The starting design is a 64-residue, three-helix minibinder aimed at a bacterial L-2-amino-thiazoline-4-carboxylic acid hydrolase.

Target sequence: MKGKMLYDLSKVGLLSRREIEARISGPLIRAFIEEFGEEKVLSVAERVISALGKGTGTEIAKGSAGGNGIEDFAREYIFKGSRPVEEGAPQDLSGKGSPGQGGEGKRYLSEGNAIEFLLYERGRERLFLDVIHCRFADMYRELGLSELGYLLSCGRDFALIEGFNPEIRLKRTKTLMEGGNCCDFRIEMKNL

Starting binder: SDEEALLLLFELLEIVDAVLRGDSDKYEEYQRAKDAFYERVGGADDPEVQEAFDIIEELFEAQQ

Co-folded model of the target and the binder:
Amino acid sequence: MKGKMLYDLSKVGLLSRREIEARISGPLIRAFIEEFGEEKVLSVAERVISALGKGTGTEIAKGSAGGNGIEDFAREYIFKGSRPVEEGAPQDLSGKGSPGQGGEGKRYLSEGNAIEFLLYERGRERLFLDVIHCRFADMYRELGLSELGYLLSCGRDFALIEGFNPEIRLKRTKTLMEGGNCCDFRIEMKNL
Amino acid sequence: SDEEALLLLFELLEIVDAVLRGDSDKYEEYQRAKDAFYERVGGADDPEVQEAFDIIEELFEAQQ
Repeated sequence: MKGKMLYDLSKVGLLSRREIEARISGPLIRAFIEEFGEEKVLSVAERVISALGKGTGTEIAKGSAGGNGIEDFAREYIFKGSRPVEEGAPQDLSGKGSPGQGGEGKRYLSEGNAIEFLLYERGRERLFLDVIHCRFADMYRELGLSELGYLLSCGRDFALIEGFNPEIRLKRTKTLMEGGNCCDFRIEMKNL
Repeated sequence: SDEEALLLLFELLEIVDAVLRGDSDKYEEYQRAKDAFYERVGGADDPEVQEAFDIIEELFEAQQ
């Protein structure tokens, strides 16, 4: 059966865009791997996805009226459409304390509830947060494309930040997509 | 050559990104890339490949 969907791109969030891309790119990449072998194909795919990520970052920077600093990146991308989660929400009734809270991170949900993250610091020189739940990872698993999820999604992030401002550095040592316990985003100015 | 075929992967992923961003000017490039894909890679009888190209067609139609 063919998957026919009405696409109103003006109302499609990032999670839905990644799902559409995965439904196209997954089968096509698999077909290339079958014909030409995994190593060569994944190398090309990685370069393309990185180039697309960098282009996205550049476009975000062009749209930033306040400049291209870390706070501008936070406003224009990370927190665009995000909302804080109210303390005292019903999940406090799970019967467990808050084990593993390493700090005073404020909890947020991204646009469309795609990502839940803990914010530790947001300022002109540092943006530190941990992603603790990622619906992108769930989506790739549900589509049977888990092996491509980092490539097609998480793998864009370094280039996207570079494209926004090459003086900003992302450090991230683990992701939920790869089986880690969080995605540890540490974003800071290189010159400071 | 294998490198020419792998450039096709590059093109297809860029076309998908472009149409998802609302760029409908790539339809002719897409048609050539799709034909080249079937010639160099295969997959004409693979329902998942067929679905992938059907989705691209729908994306271009949505840009109209």

The binder lies across a largely hydrophobic helical surface. Its first helix runs along target F32, F36, V44 and V48, its second touches target L28, A31 and F32, and its third covers target I24 and P27. All structures and binding changes here are computed, not measured. Each step mutates the baseline, the best design so far, and mutations always refer to the binder.

Step 1. What is the predicted binding consequence of L13->V with V41->H?

Result: Decline, and a large one. The variant has no reliable pose. Binder L13 rests on target S25, A45 and V48, and binder V41 on target A31 and F32. Shortening the first or making the second polar could each undo hydrophobic packing.

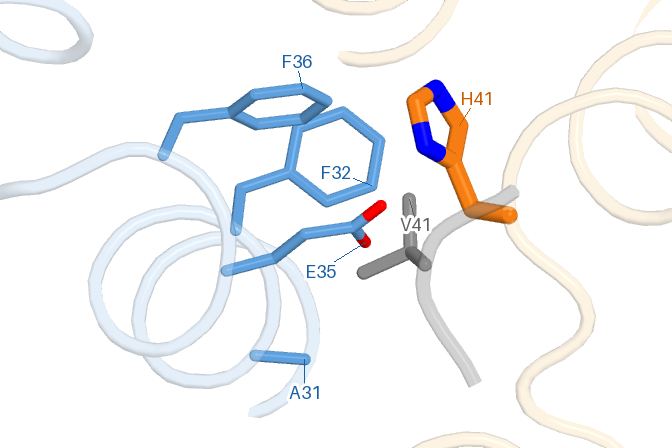
V41->H beside target A31, F32, E35 and F36, with the old side chain gray, the new one orange and target residues blue. Each close-up shows one of several predicted models, with close polar atoms joined by dashes; some don't hold up in repeat predictions, and the text doesn't count them.

Step 2. Is A52->I with E58->Y predicted to strengthen or weaken binding?

Result: Predicted to weaken it greatly. The binder shifts, and position 52 keeps target I24 but trades L28 for R23. Binder E58 only grazes the target's N-terminal loop, and tyrosine finds no lasting partner. The bulkier isoleucine may force the move.

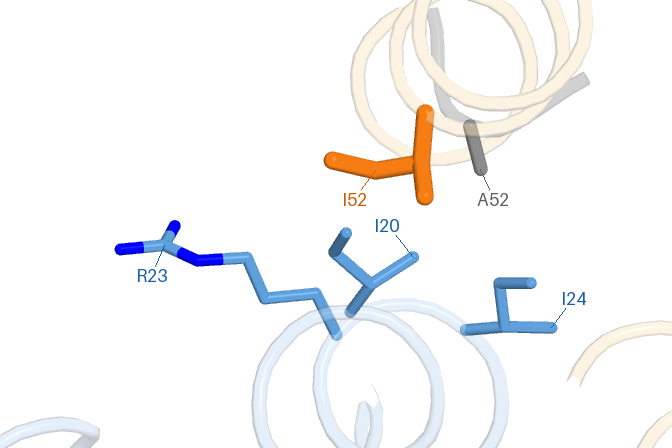
A52->I near target I20, R23 and I24, with the old binder overlaid on the new pose.

Step 3. How does E48->D change affinity for the target?

Result: It probably raises it. Both acidic side chains lie against target P27. Elsewhere, binder L9 gains target A45 while binder L59 loses target I20, which does not clearly explain the benefit. D48 joins the baseline.

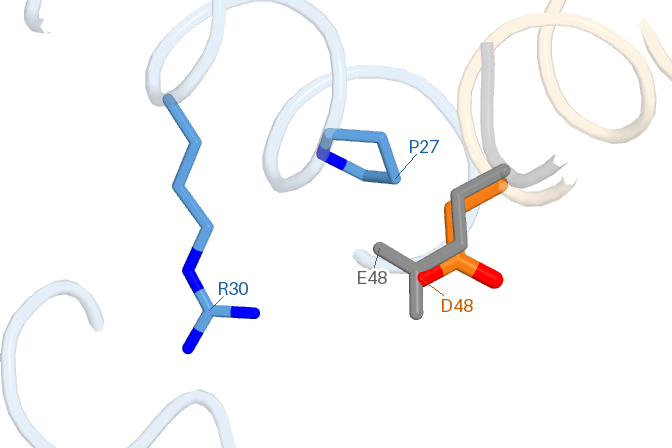
E48->D beside target P27 and R30.

Step 4. At a best estimate, does V49->F with E58->M strengthen, weaken or preserve binding?

Result: Weakens it sharply, by this estimate. No dependable pose emerges. In the baseline, binder V49 touches target P27, and binder E58 touches target M5 and Y7. A phenyl ring may not fit beside the proline, though the methionine could also contribute.

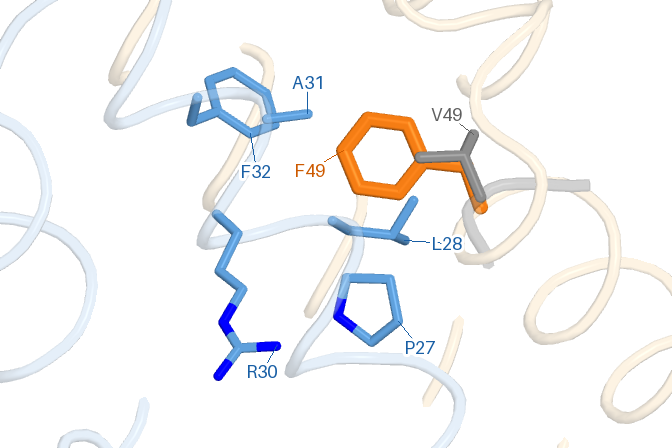
V49->F overlaid on the baseline pose, near target P27, L28, A31 and F32.

Step 5. Would swapping the baseline for the I55->V variant improve predicted binding?

Result: No, a major setback. Binder I55 spans target Y7, R23 and I24, whereas valine, one carbon smaller, reaches only I24. Contacts along the first helix also rearrange. Isoleucine's particular reach seems to help seat the binder.

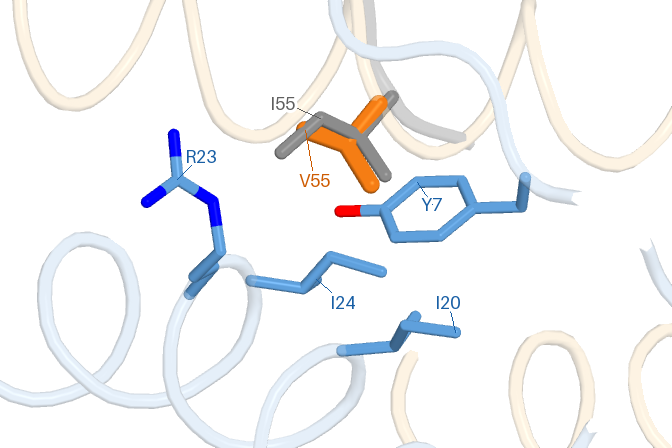
I55->V among target Y7, I20, R23 and I24.

Step 6. What verdict describes the predicted effect on binding of L6->Q, L9->A, L20->M and V41->R?

Result: Decline. Binder L6 and L9 together cover target F32, F36, K40, V41, V44 and A45, but Q6 keeps only V44 and A9 only F32. Binder M20 preserves the leucine's contacts, and R41 leaves target A31 and F32 for a salt bridge with E35. The lost hydrophobic packing plausibly outweighs that new charge pair.

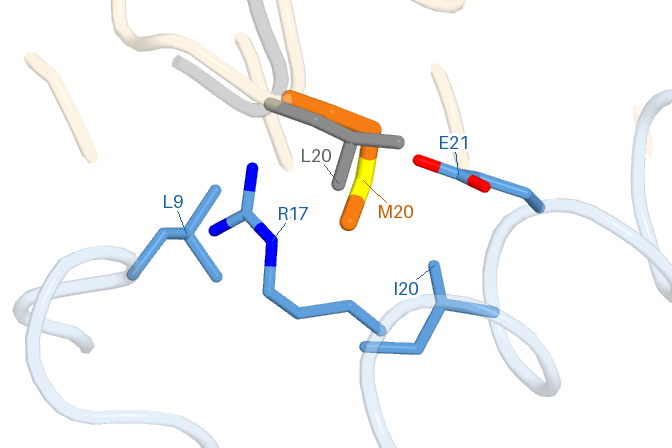
L20->M beside target L9, R17, I20 and E21.

Step 7. Are A5->I, L6->F, F37->D and E51->H together predicted to strengthen or weaken binding?

Result: Predicted to weaken it severely. The model cannot place this variant with confidence. Binder A5 and L6 both grow where they meet target F36, while E51 only brushes target R23. F37->D is a strong suspect, since it puts a charge against nonpolar target L28, A31 and F32.

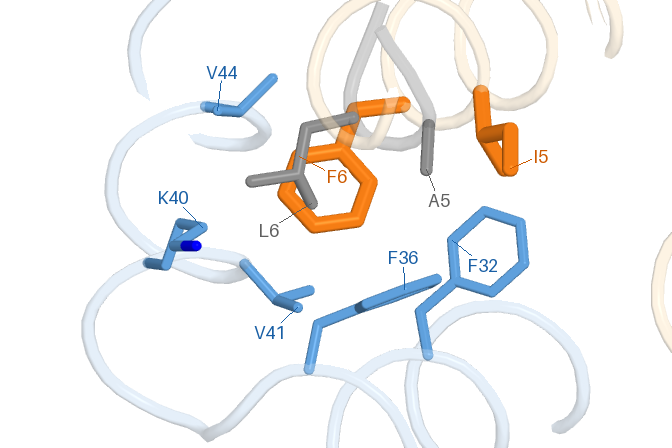
L6->F and A5->I near target F32, F36, K40, V41 and V44.

Step 8. How does L12->V with A52->W change affinity?

Result: It probably lowers it a great deal. The binding position becomes uncertain. Binder L12 touches target F32, which valine may not reach. Tryptophan probably needs far more room than binder A52 has against target I24 and L28.

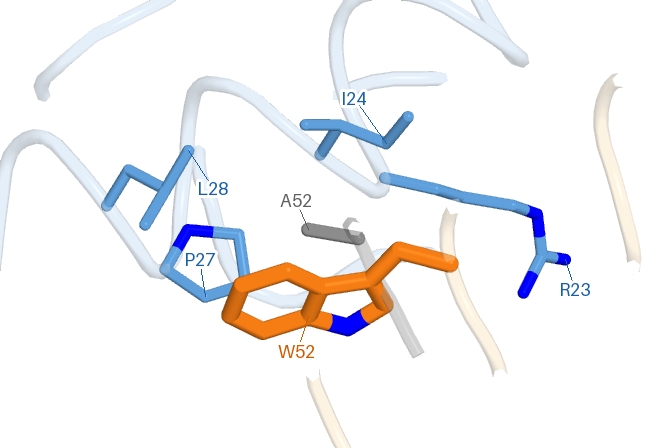
A52->W beside target R23, I24, P27 and L28.

Step 9. What is the best estimate for binding with D2->N, L13->A, L20->E and L59->N?

Result: Much weaker, by this estimate. No credible pose remains. Binder D2 gives up the charge that pairs with target K40, and E20 brings an acid near target E21. Binder L13 and L59 lose the nonpolar bulk that meets target V48 and Y7, respectively. Any of these could matter.

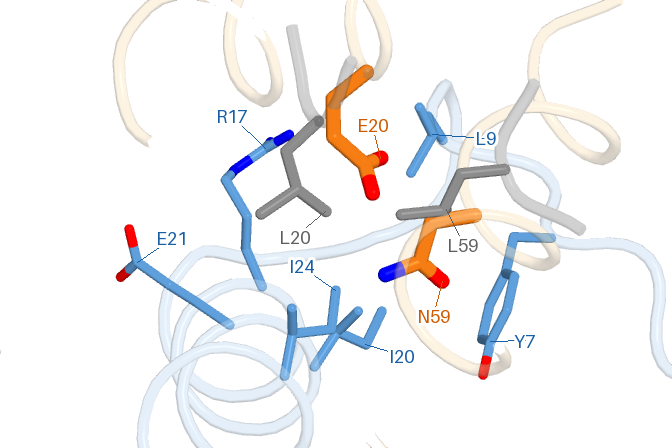
L20->E and L59->N overlaid on the baseline pose, near target Y7, R17, I20 and E21.

Step 10. Would adopting L9->F with A52->M improve predicted binding?

Result: No, a large setback. The variant lacks a trustworthy pose. Binder L9 nestles among target F32, V41, V44 and A45, and binder A52 against target I24 and L28. Both replacements are hydrophobic but larger, so crowding is a reasonable guess.

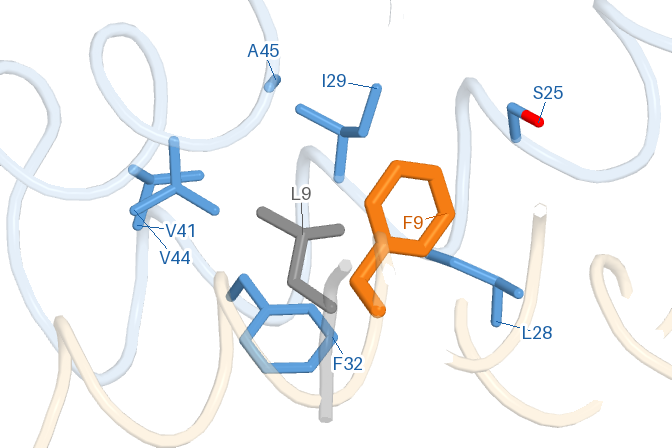
L9->F overlaid on the baseline pose, among target I29, F32, V41, V44 and A45.

Step 11. What does A52->V do to predicted binding?

Result: Decline, a steep one. This mutation alone leaves the pose unresolved. The alanine's methyl group apparently fills the space against target I24 and L28, which fits the earlier losses in variants carrying isoleucine, tryptophan or methionine here.

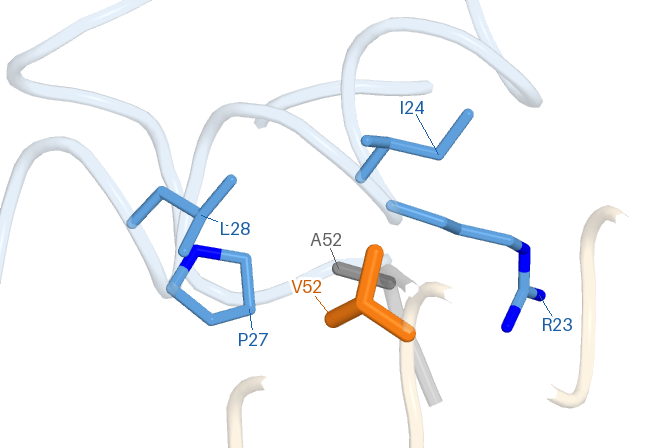
A52->V beside target R23, I24, P27 and L28.

Step 12. Is the variant with D2->I, V19->Y, L20->E and F37->L predicted to bind more strongly or more weakly?

Result: More weakly. The pose shifts, with binder I2 spreading over target F32, F36, V41 and V44 but lacking the salt bridge to K40. Position 19 still only skims target L9. Binder E20 loses the backbone hydrogen bond to target R17 and sits near the like charge of E21, while binder L37 hardly reaches target F32. These costs seem to exceed the new packing.

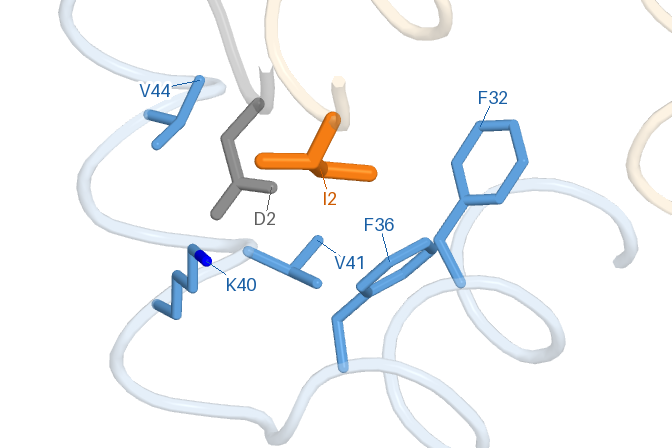
D2->I near target F32, F36, K40, V41 and V44, with the old binder overlaid on the new pose.

Step 13. How do D2->S, L8->Y, L20->F and L59->F change affinity?

Result: They probably lower it substantially. Binder S2 keeps target F36 without the K40 salt bridge, and binder Y8 loses the leucine's hold on target F32. Both new phenylalanines touch target V12 in a shifted pose, and the backbone hydrogen bond to target R17 disappears. The added rings apparently cannot compensate.

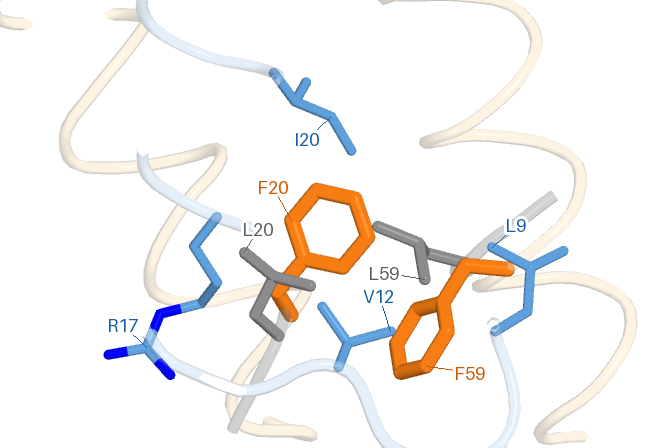
L20->F and L59->F near target L9, V12, R17 and I20, with the old binder overlaid on the new pose.

Step 14. By best estimate, does V19->S with F37->K strengthen, weaken or preserve binding?

Result: Weakens it greatly, by this estimate. No convincing pose is found. Binder V19 has only a glancing contact with target L9, so suspicion falls on F37->K. Like aspartate earlier, lysine brings charge to the nonpolar patch of target L28, A31 and F32.

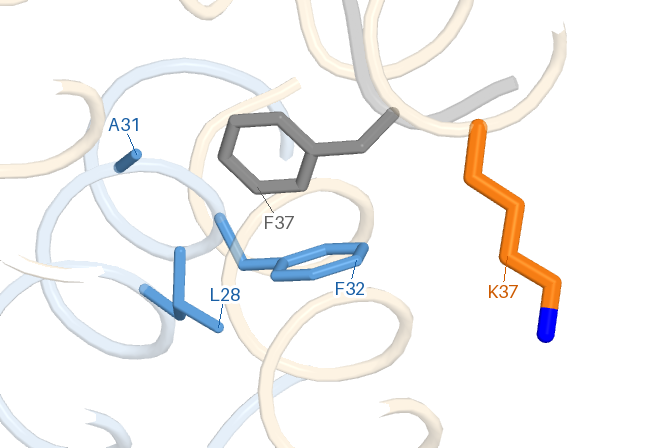
F37->K overlaid on the baseline pose, beside target L28, A31 and F32.

Step 15. Would trading the baseline for the I55->Y variant improve predicted binding?

Result: No, a big setback. Tyrosine keeps target R23 and I24 and exchanges Y7 for I20. Farther away, binder L8 loses target F32, and binder L9 loses target V44 and A45. With valine also faring poorly, this site appears to need a specific shape.

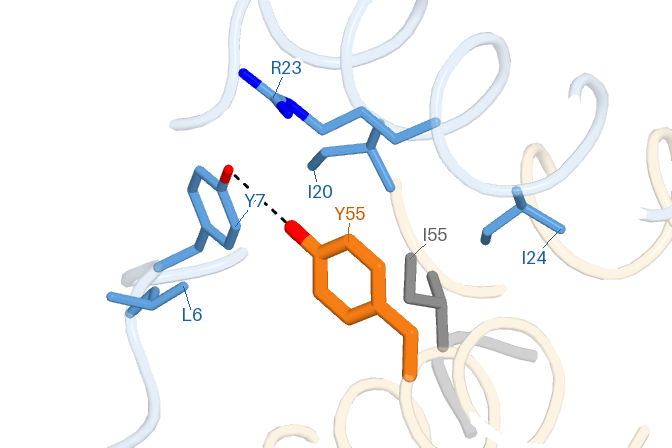
I55->Y among target L6, Y7, I20, R23 and I24.

Step 16. What verdict sums up the predicted binding consequence of F10->L with V41->L?

Result: Improvement. Binder L10 keeps the contact with target V48, while binder L41 holds target A31 and F32 and extends to F36. Neighboring contacts show both gains and losses. The longer nonpolar reach at 41 may help, but neither mutation is tested alone. Both enter the baseline.

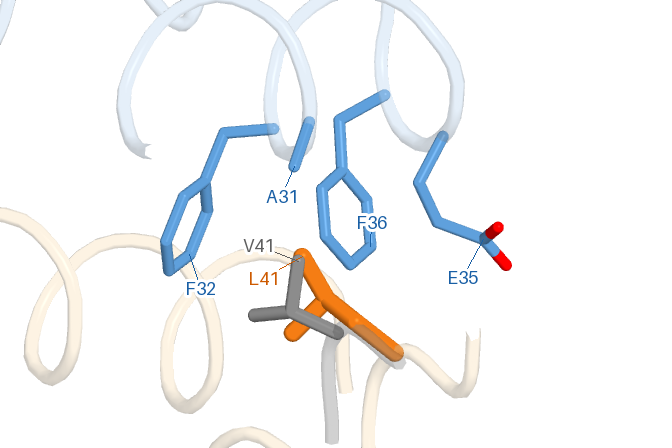
V41->L beside target A31, F32, E35 and F36.

Step 17. Are L10->T, L41->V, I56->L and A62->Q predicted to strengthen or weaken binding?

Result: Predicted to strengthen it. Binder T10 still meets target V48, and binder L56 still meets target I24. Position 41 returns to valine and gives up target F36, so that contact is evidently dispensable. Where binder A62 only grazes target Y7, glutamine hydrogen-bonds to the backbone of target M5. That bond is a plausible source of the gain, though it is not isolated. All four mutations are kept.

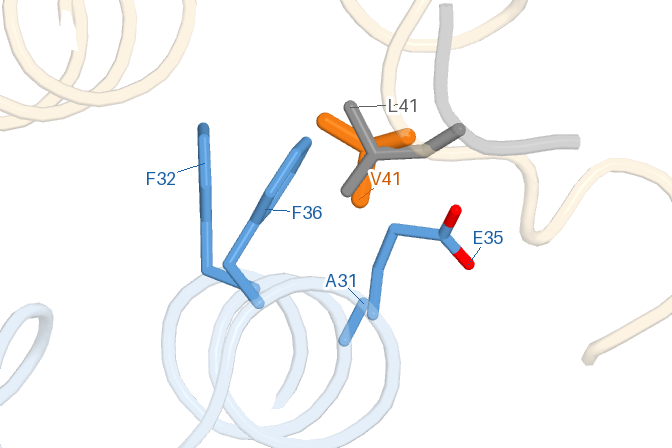
L41->V beside target A31, F32, E35 and F36.

The step 17 design is the best overall, with a confidently modelled interface and much better predicted binding than the start. Its net mutations are F10->T, E48->D, I56->L and A62->Q.

Final binder: SDEEALLLLTELLEIVDAVLRGDSDKYEEYQRAKDAFYERVGGADDPDVQEAFDILEELFEQQQ

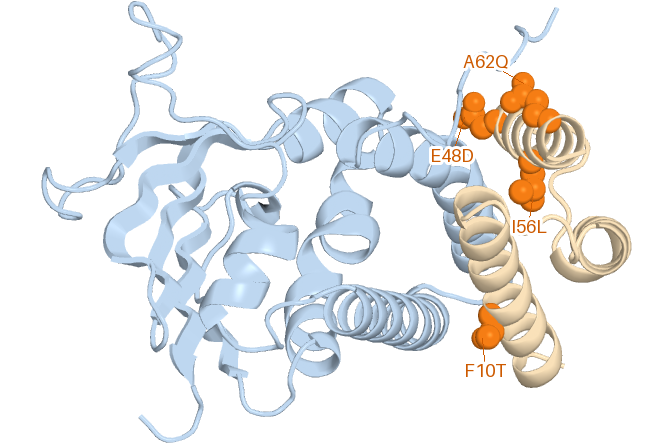
The final complex, with the target pale blue, the binder pale orange and side chains that differ from the start as orange spheres.

The predictions favor a closely fitted hydrophobic core on this target. The best design uses leucines at binder positions 6, 9 and 13 along target F32, V41, V44 and V48, leucine at 20 against target I20, and phenylalanine at 37 over target L28, A31 and F32. Binder position 41 suits valine or leucine, and position 10 accepts smaller residues than phenylalanine. Single mutations give the clearest preferences, which are binder A52 against target I24 and L28, I55 against target R23 and I24, and D48 beside target P27.

Polar contacts sit at the rim, where binder D2 pairs with target K40, E51 with target R23, and Q62 with the backbone of target M5. The predictions argue against enlarging position 52 or resizing position 55. Less certainly, because those mutations come in groups, they also discourage trimming the core leucines, placing charge at 37 and putting an acid at 20 next to target E21.